Interviewer: A phenylalanine sits amid a helical patch on our target, the bacterial chaperone Skp. How does the starting nanobody meet it?

Target: MRSALLVAFGVFVLAQSAQAEELKVGYVDMARALNEVEEGKAARAKLESDFKNKQKELDGMQNQLKAKQAEFEKRKAMMKEDVRDAKLEEMQRDFLELQQTYARLQQELLGEREKLTMSIAGRITKIVDKIGDRDAYHIILNIGDTVLYYKRHQDITDDVVKMYNSQHGKK

Starting nanobody: QVQLQESGGGLVQAGGSLRLSCAASGSISSFSLVTWYRQAPGKQREWVATMLWDGSTYYASSVEGRFTLSRDNAKNTVYLQMNSLKPEDTAVYYCNLMQLPGNYWGQGTQVTVSS

Structure prediction before any mutation:
């Protein structure tokens, strides 16, 4: 008789669990939101400008080195071997400096991109939290490679962008 | 990312010829520097020859007149033609490619010149 009561109690508990509330799931495309917020557009424009300025610096260094080589070609037949070899070594060192400058400028641009991206993504995450609380979402997921299907009404990306721009302005 | 592969080394008698190849796994930039170095056992690595971005070539005095650089852009390959080889040319020969971005080295190819 005690075993039958335990079985009945177990079945009753499982039946109660089957009536749990419906899961409300939202989706946000973080990459699209980053690109569509006005601050994200401004950040991309700044990064493009900085890239163009860095490219001009590198182009200037390349042109100086090409001019040095052209002058060397004009005069090399009149040079003693040790002077010619020293000039060649100097041009090899100048090329190394150009490579080092390229690497530094690339790291500066990537660091700037990361800082701007992290700042905006942090603000987007806070806005996602606000929408999640306001609209009673249980979970909001980023749309990435692992999300193969979602219904369009579950996509809050446009709401996130709208709220972002209203709170942080156009910068 | 470019990888370099040297080939064409081996054993040759004095007065003979070898052609070394330095094949790049990607495009060689039109603004690049290709240099051959060599290192004999127990010696410091020495400069052999350089090709600048306009195709101009320069040689160490020890090899000038005997060695010739050339390039095949369609094959992304630089060649070192070595003629009138001497026992003192015995070394591991290394190819270096400097371009933007990157400074790449091959693993080397052994050249042995017997008398």
């Amino acid at each position: 008789m005690r075993s039958a009561l335990l079985v009945a109690f177990g079945v009753f508990v499982l039946a109660q669990s089957a009536q749990a509330e419906e899961l409300k799931v939202g989706y946000v495309d973080m990459a699209r939101a980053l690109n569509e917020v006005e601050e994200g557009k401004a950040a991309r424009a700044k990064l493009e400008s900085d890239f163009k300025n860095k490219q001009k610096e590198l182009d200037g260094m390349q042109n100086q080195l090409k001019a040095k080589q052209a002058e060397f070609e004009k005069r090399k037949a009149m040079m003693k071997e040790d002077v010619r070899d020293a000039k060649l070594e100097e041009m090899q060192r100048d090329f190394l400096e150009l490579q080092q400058t390229y690497a530094r400028l690339q790291q500066e641009l990537l660091g700037e991109r990361e800082k701007l991206t992290m700042s905006i993504a942090g603000r987007i995450t806070k806005i996602v939290d606000k929408i999640g609380d306001r609209d009673a979402y249980h979970i909001i997921l980023n749309i990435g490679d692992t999300v193969l299907y979602y219904k369009r009404h579950q996509d809050i990306t446009d709401d996130v962008v709208k709220m972002y721009n209203s709170q942080h302005g156009k910068k | 990312q470019v990888q370099l592969q040297e080939s064409g080394g081996g054993l040759v008698q004095a007065g003979g010829s070898l052609r070394l190849s330095c094949a790049a796994s990607g495009s060689i930039s039109s603004f690049s520097l290709v240099t051959w170095y060599r290192q004999a056992p127990g010696k410091q690595r020495e400069w052999v020859a350089t090709m600048l971005w306009d195709g101009s070539t320069y040689y160490a005095s020890s090899v000038e007149g005997r060695f010739t650089l050339s390039r095949d852009n369609a094959k992304n390959t630089v060649y070192l033609q070595m003629n009138s080889l001497k026992p003192e040319d015995t070394a591991v020969y290394y190819c270096n490619l400097m371009q933007l971005p990157g400074n790449y080295w091959g693993q080397g190819t052994q050249v042995t010149v017997s008398s």

Designer: All three CDR loops touch that residue, Skp's Phe95. Numbering is sequential along each chain, without an antibody scheme. Every structure and binding change here is computed, and none is confirmed by measurement.

Interviewer: The nanobody's Trp53 rests against Skp's Leu65, Lys66, Gln69 and Phe95. True or false: tryptophan 53 to glutamate strengthens binding.

Designer: False; predicted binding weakens, and no reliable pose emerges. A small charged group probably cannot replace a broad ring on this partly greasy surface.

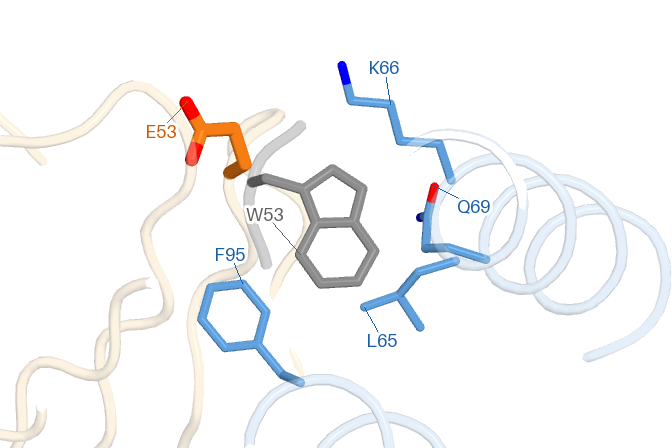
Tryptophan 53 (gray) to glutamate (orange), overlaid on the earlier pose, with Skp's Leu65, Lys66, Gln69 and Phe95 in blue. Each close-up shows one of several predicted models, with close polar atoms joined by dashes; only those that persist from model to model count as bonds in the text.

Interviewer: In CDR3, Met98 touches Skp's Phe95, Leu96 and Gln99. Would methionine 98 to serine disrupt binding?

Designer: No, modelled binding looks undisturbed. Serine keeps only Phe95, suggesting that the longer reach adds little. The baseline, our best design so far, retains methionine.

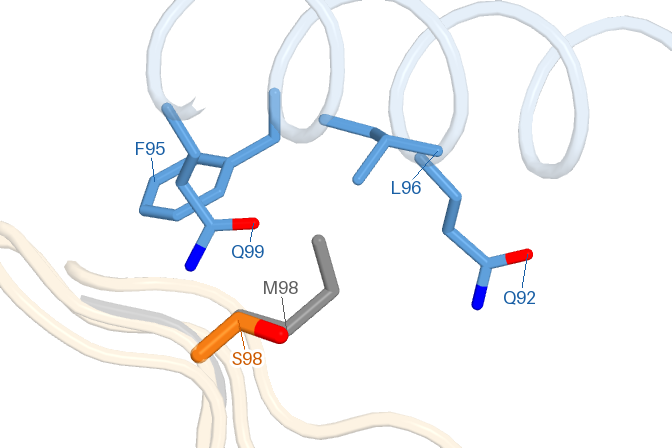
Methionine 98 to serine, beside Skp's Gln92, Phe95, Leu96 and Gln99.

Interviewer: Next come leucine 52 to isoleucine, serine 56 to aspartate and glycine 102 to serine. Leu52 touches Skp's Gln69 and Leu88, while Ser56 and the Gly102 backbone hydrogen-bond to its Glu73 and Gln99, respectively. Better or worse?

Designer: Worse than the baseline, by prediction, with no dependable pose. Aspartate might repel Glu73, but the mutations' effects cannot be separated.

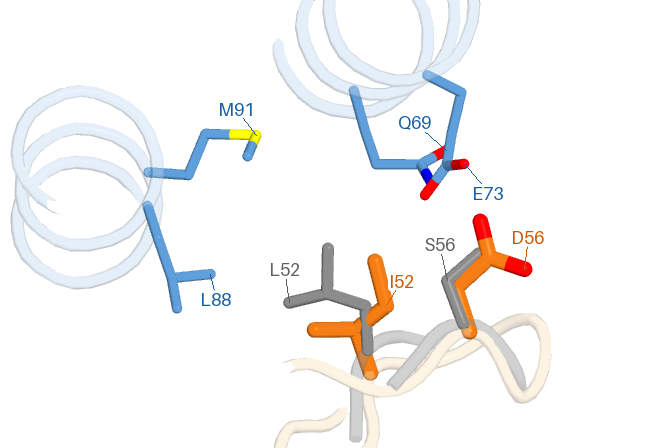
Leucine 52 to isoleucine and serine 56 to aspartate, overlaid on the earlier pose near Skp's Gln69, Glu73 and Leu88.

Interviewer: In CDR2, Tyr58 lies against Skp's Phe72 and Leu88 and hydrogen-bonds to Glu73. True or false: tyrosine 58 to histidine strengthens binding.

Designer: True, predicted binding improves, and this becomes the baseline. Histidine keeps those contacts and adds Skp's Lys76. Its compact polar ring may suit this border between greasy and charged residues.

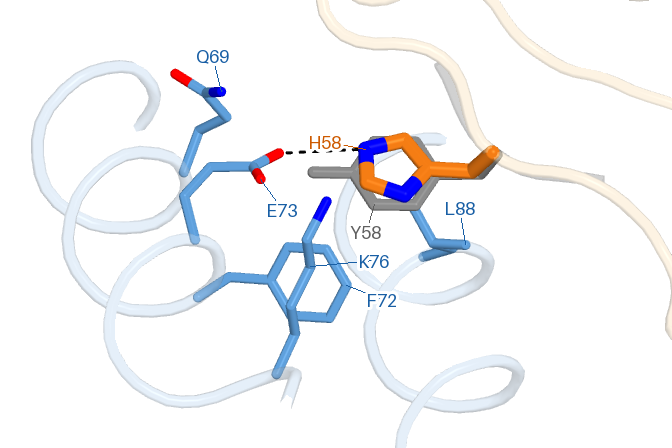
Tyrosine 58 to histidine, with Skp's Phe72, Glu73, Lys76 and Leu88.

Interviewer: In the same loop, Leu52 now touches only Skp's Gln69. Would leucine 52 to phenylalanine disrupt binding?

Designer: No, it enhances computed binding and is carried forward. The ring reaches Skp's Gln69, Leu88 and Met91, plausibly filling hydrophobic space, although the nanobody's Ser56 loses its hydrogen bond.

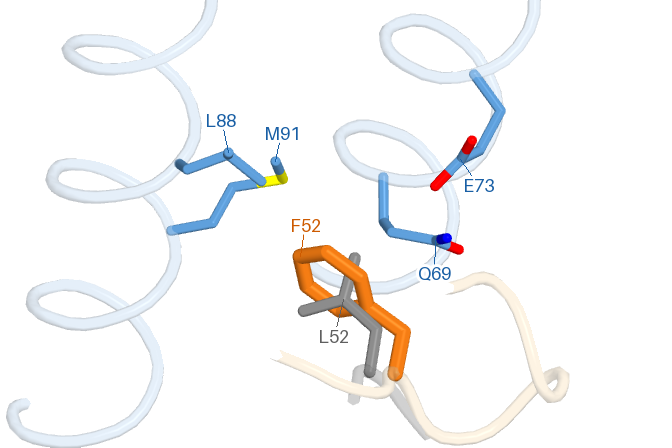
Leucine 52 to phenylalanine, with Skp's Gln69, Leu88 and Met91.

Interviewer: In CDR1, Ser32 just grazes Skp's Phe95. Would serine 32 to asparagine bind better or worse?

Designer: Neither; the prediction is about the same. Asparagine also only brushes Phe95, probably too lightly to matter. The baseline stands.

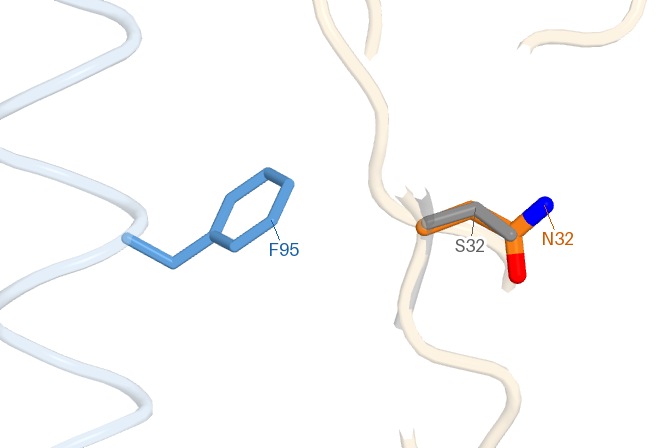
Serine 32 to asparagine, near Skp's Phe95.

Interviewer: Take leucine 33 to valine, phenylalanine 52 to tryptophan and histidine 58 to valine. Leu33 meets Skp's Gln92 and Phe95, and both old rings touch its Leu88. True or false: this candidate binds more strongly.

Designer: False; predicted binding gets far weaker. The nanobody shifts, taking Trp52 toward Skp's Leu65 and Lys66 and Val58 toward its Gln69 and Phe95, while Val33 hardly makes contact. Together, the size changes may spoil the fit around Leu88.

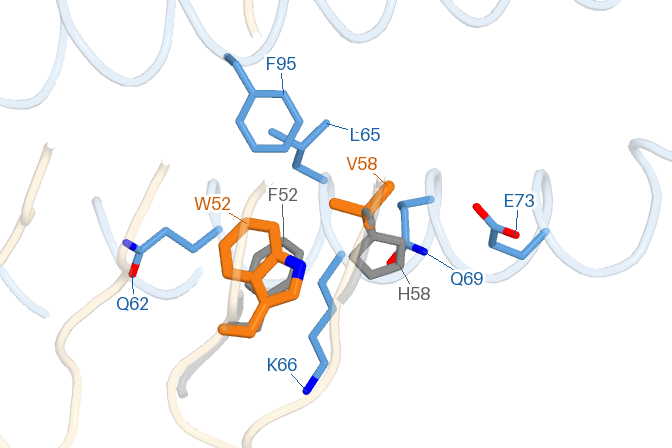
Phenylalanine 52 to tryptophan and histidine 58 to valine, with the old binder overlaid on the new pose near Skp's Leu65, Lys66, Gln69 and Phe95.

Interviewer: What about serine 32 to asparagine, leucine 33 to isoleucine and asparagine 103 to threonine? Ser32 skims Skp's Phe95, Leu33 contacts it and Gln92, and Asn103 brushes Skp's Leu96 and Gln99. Would these disrupt binding?

Designer: No, they enhance modelled binding, and all three enter the baseline. Thr103 hydrogen-bonds to Skp's Gln99, Ile33 keeps Phe95, and Asn32 remains peripheral. The new bond may outweigh one lost between the nanobody's Thr50 and Skp's Gln92, but no single mutation can take the credit.

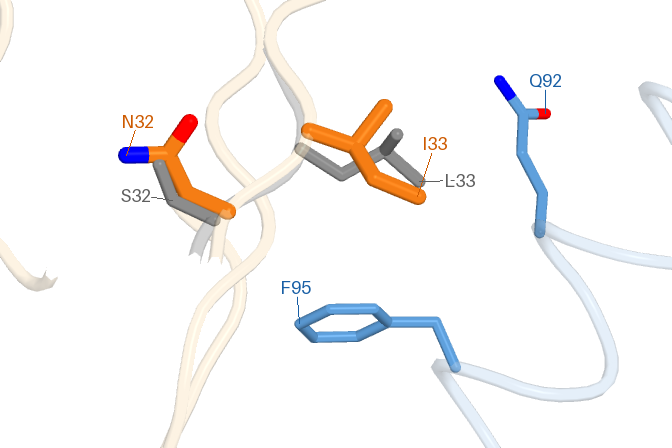
Leucine 33 to isoleucine and serine 32 to asparagine, with Skp's Gln92 and Phe95.

Interviewer: With Asn32 scarcely reaching Skp's Phe95, would asparagine 32 to proline bind better or worse?

Designer: Worse, the prediction says. Proline makes no lasting contact, and the nanobody's Trp53 loses a hydrogen bond to Skp's Gln69, though other contacts appear. Proline's rigid backbone may distort CDR1.

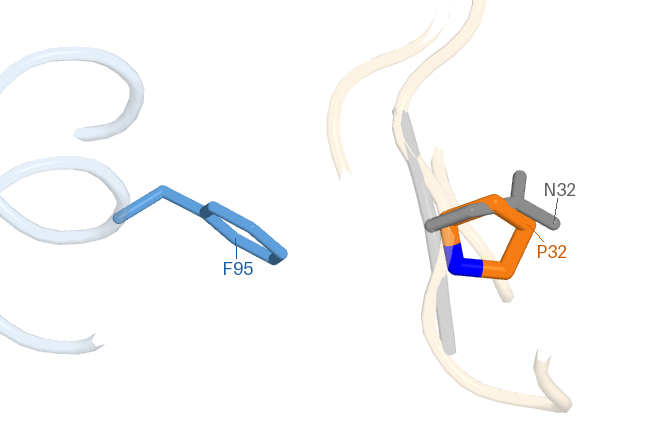
Asparagine 32 to proline, near Skp's Phe95.

Interviewer: Consider phenylalanine 31 to tyrosine, serine 56 to glycine and histidine 58 to tyrosine. Phe31 nestles among Skp's Gln62, Lys66, Phe95 and Leu98, and the other two contact its Glu73. True or false: binding strengthens.

Designer: False; computed binding is far weaker, with no trustworthy pose. An added hydroxyl might crowd position 31, or glycine might loosen CDR2, but there are no contacts to judge by.

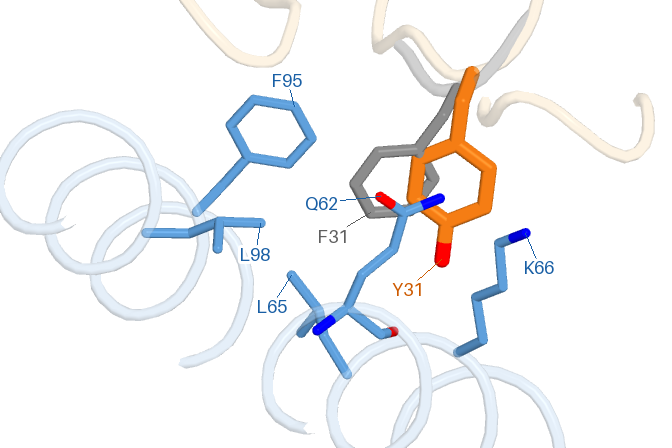
Phenylalanine 31 to tyrosine, overlaid on the earlier pose beside Skp's Gln62, Lys66, Phe95 and Leu98.

Interviewer: His58 hydrogen-bonds to Skp's Glu73, and Gly102 and Thr103 to its Gln99. Would histidine 58 to leucine, glycine 102 to lysine and threonine 103 to tyrosine disrupt binding?

Designer: Yes, predicted binding is severely disrupted, and the placement is uncertain. Leucine's side chain cannot hydrogen-bond, and the bulkier CDR3 residues may not fit, so either region could contribute.

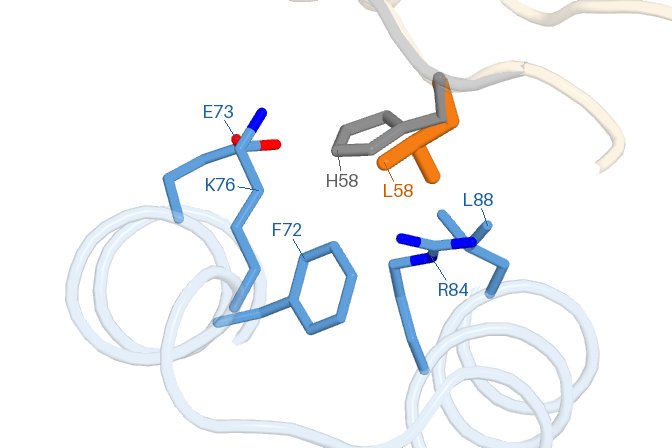
Histidine 58 to leucine, overlaid on the earlier pose beside Skp's Phe72, Glu73, Lys76 and Leu88.

Interviewer: Another candidate combines isoleucine 33 to leucine, phenylalanine 52 to leucine and histidine 58 to tyrosine. Their present partners include Skp's Phe95, Met91 and Glu73, respectively. Better or worse?

Designer: Far worse than the baseline, as modelled. In a shifted pose, Leu33 keeps Phe95, but Leu52 misses Skp's Leu88 and Met91, and Tyr58 lacks the Glu73 bond. Undoing both earlier CDR2 gains probably accounts for much of this.

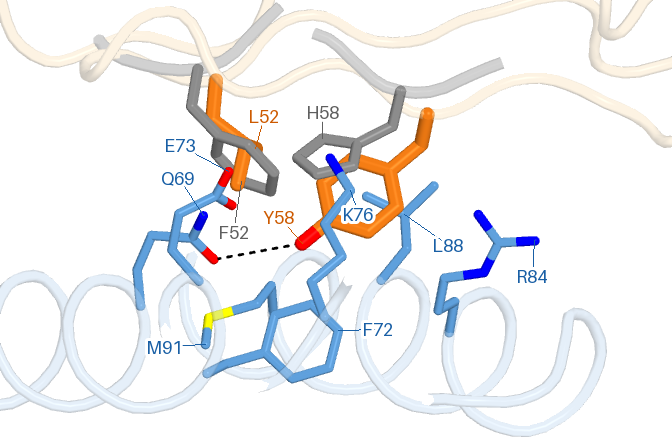
Histidine 58 to tyrosine and phenylalanine 52 to leucine, with Skp's Phe72, Glu73, Leu88 and Met91.

Interviewer: Phe52 and His58 share Skp's Leu88, and the backbone of the nanobody's Gln99 bonds to Skp's own Gln99. True or false: phenylalanine 52 to leucine, histidine 58 to phenylalanine and glutamine 99 to glycine strengthen binding.

Designer: False; expected binding drops sharply, and the nanobody sits differently. Leu52 is almost out of contact, Phe58 moves to Skp's Leu65 and Gln69, and Gly99 bonds to its Gln106. The original CDR2 pair may help set the orientation, though glycine could also matter.

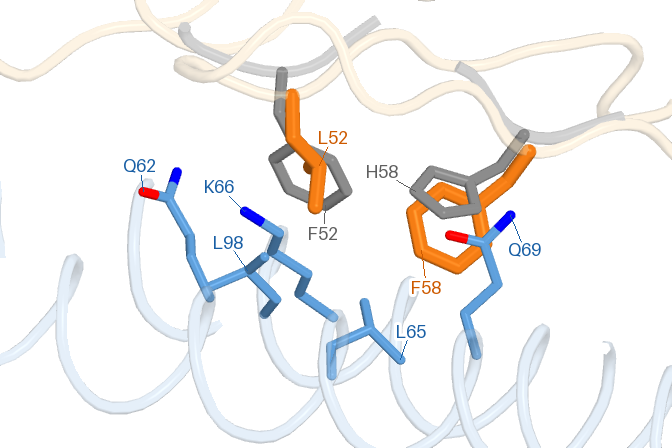
Histidine 58 to phenylalanine and phenylalanine 52 to leucine, with the old binder overlaid on the new pose near Skp's Gln62, Leu65, Gln69 and Leu98.

Interviewer: Ile33 touches Skp's Phe95, Phe52 reaches its Leu88 and Met91, and Tyr59 grazes its Arg84. Would isoleucine 33 to aspartate, phenylalanine 52 to tryptophan and tyrosine 59 to histidine disrupt binding?

Designer: Yes, the predicted loss is large, and no convincing pose remains. A charge beside Phe95 and an oversized ring at position 52 are both plausible causes.

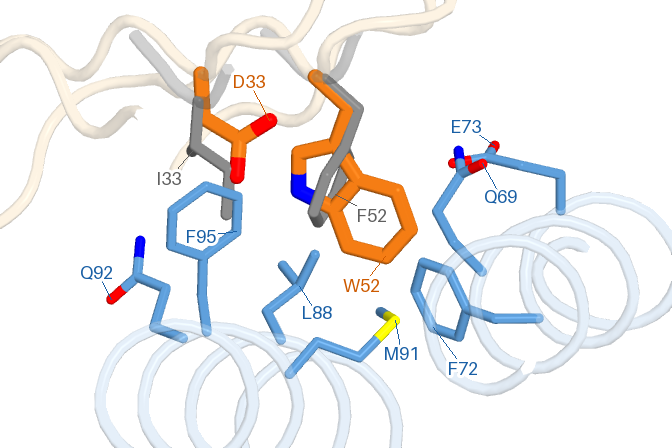
Phenylalanine 52 to tryptophan and isoleucine 33 to aspartate, overlaid on the earlier pose near Skp's Leu88, Met91 and Phe95.

Interviewer: How about phenylalanine 31 to isoleucine, aspartate 54 to glutamate and tyrosine 59 to lysine? Phe31's partners include Skp's Phe95 and Leu98, Asp54 hydrogen-bonds to its Gln69, and Tyr59 skims its Arg84. Better or worse?

Designer: Far worse, by prediction. Ile31 loses Leu98 and the nanobody's Trp53 loses its Gln69 bond, while Glu54 and Lys59 keep their predecessors' contacts. Such modest changes do not fully explain the drop.

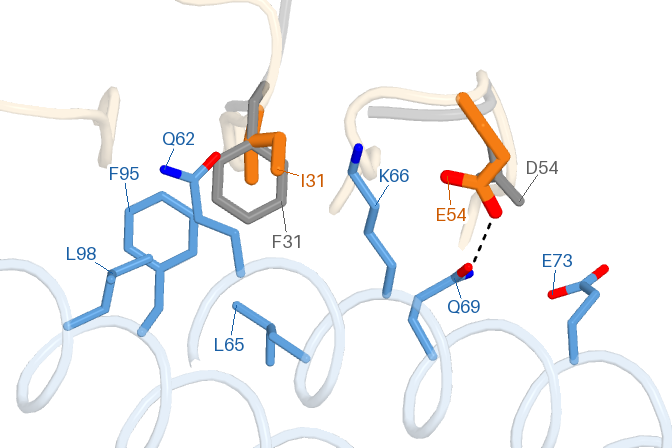
Phenylalanine 31 to isoleucine and aspartate 54 to glutamate, with Skp's Gln69, Glu73, Phe95 and Leu98.

Interviewer: Which candidate comes out best overall?

Designer: The one carrying Asn32, Ile33, Phe52, His58 and Thr103. It is predicted to bind far better than the start, with moderate confidence in its interface.

Its sequence: QVQLQESGGGLVQAGGSLRLSCAASGSISSFNIVTWYRQAPGKQREWVATMFWDGSTHYASSVEGRFTLSRDNAKNTVYLQMNSLKPEDTAVYYCNLMQLPGTYWGQGTQVTVSS

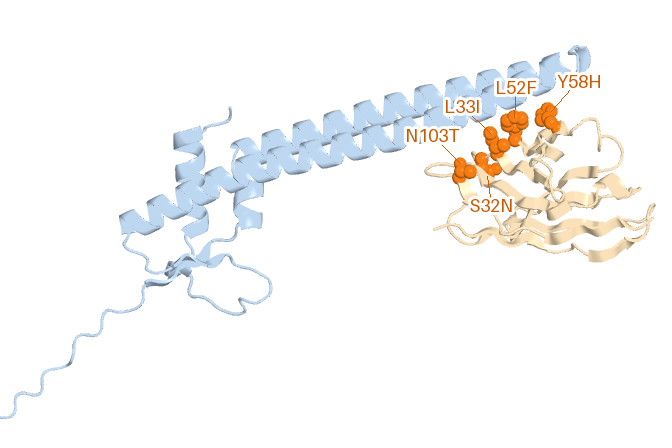
The whole complex, with Skp pale blue, the nanobody pale orange and side chains that differ from the start as orange spheres.

Interviewer: So what does Skp want from a binder?

Designer: The predictions favor hydrophobic cover for Skp's Phe95, supplied by the nanobody's Phe31, Ile33 and Trp53. They favor phenylalanine at 52 against Skp's Leu88 and Met91, and histidine at 58, combining ring packing with a bond to its Glu73. CDR3 contributes hydrogen bonds to Skp's Gln99, possibly helped by threonine at 103, while position 98 tolerates serine.

They argue against glutamate at 53 and proline at 32. Less firmly, because those mutations come in groups, they also disfavor tryptophan at 52, aspartate at 33 or 56, and replacing Phe31 or His58.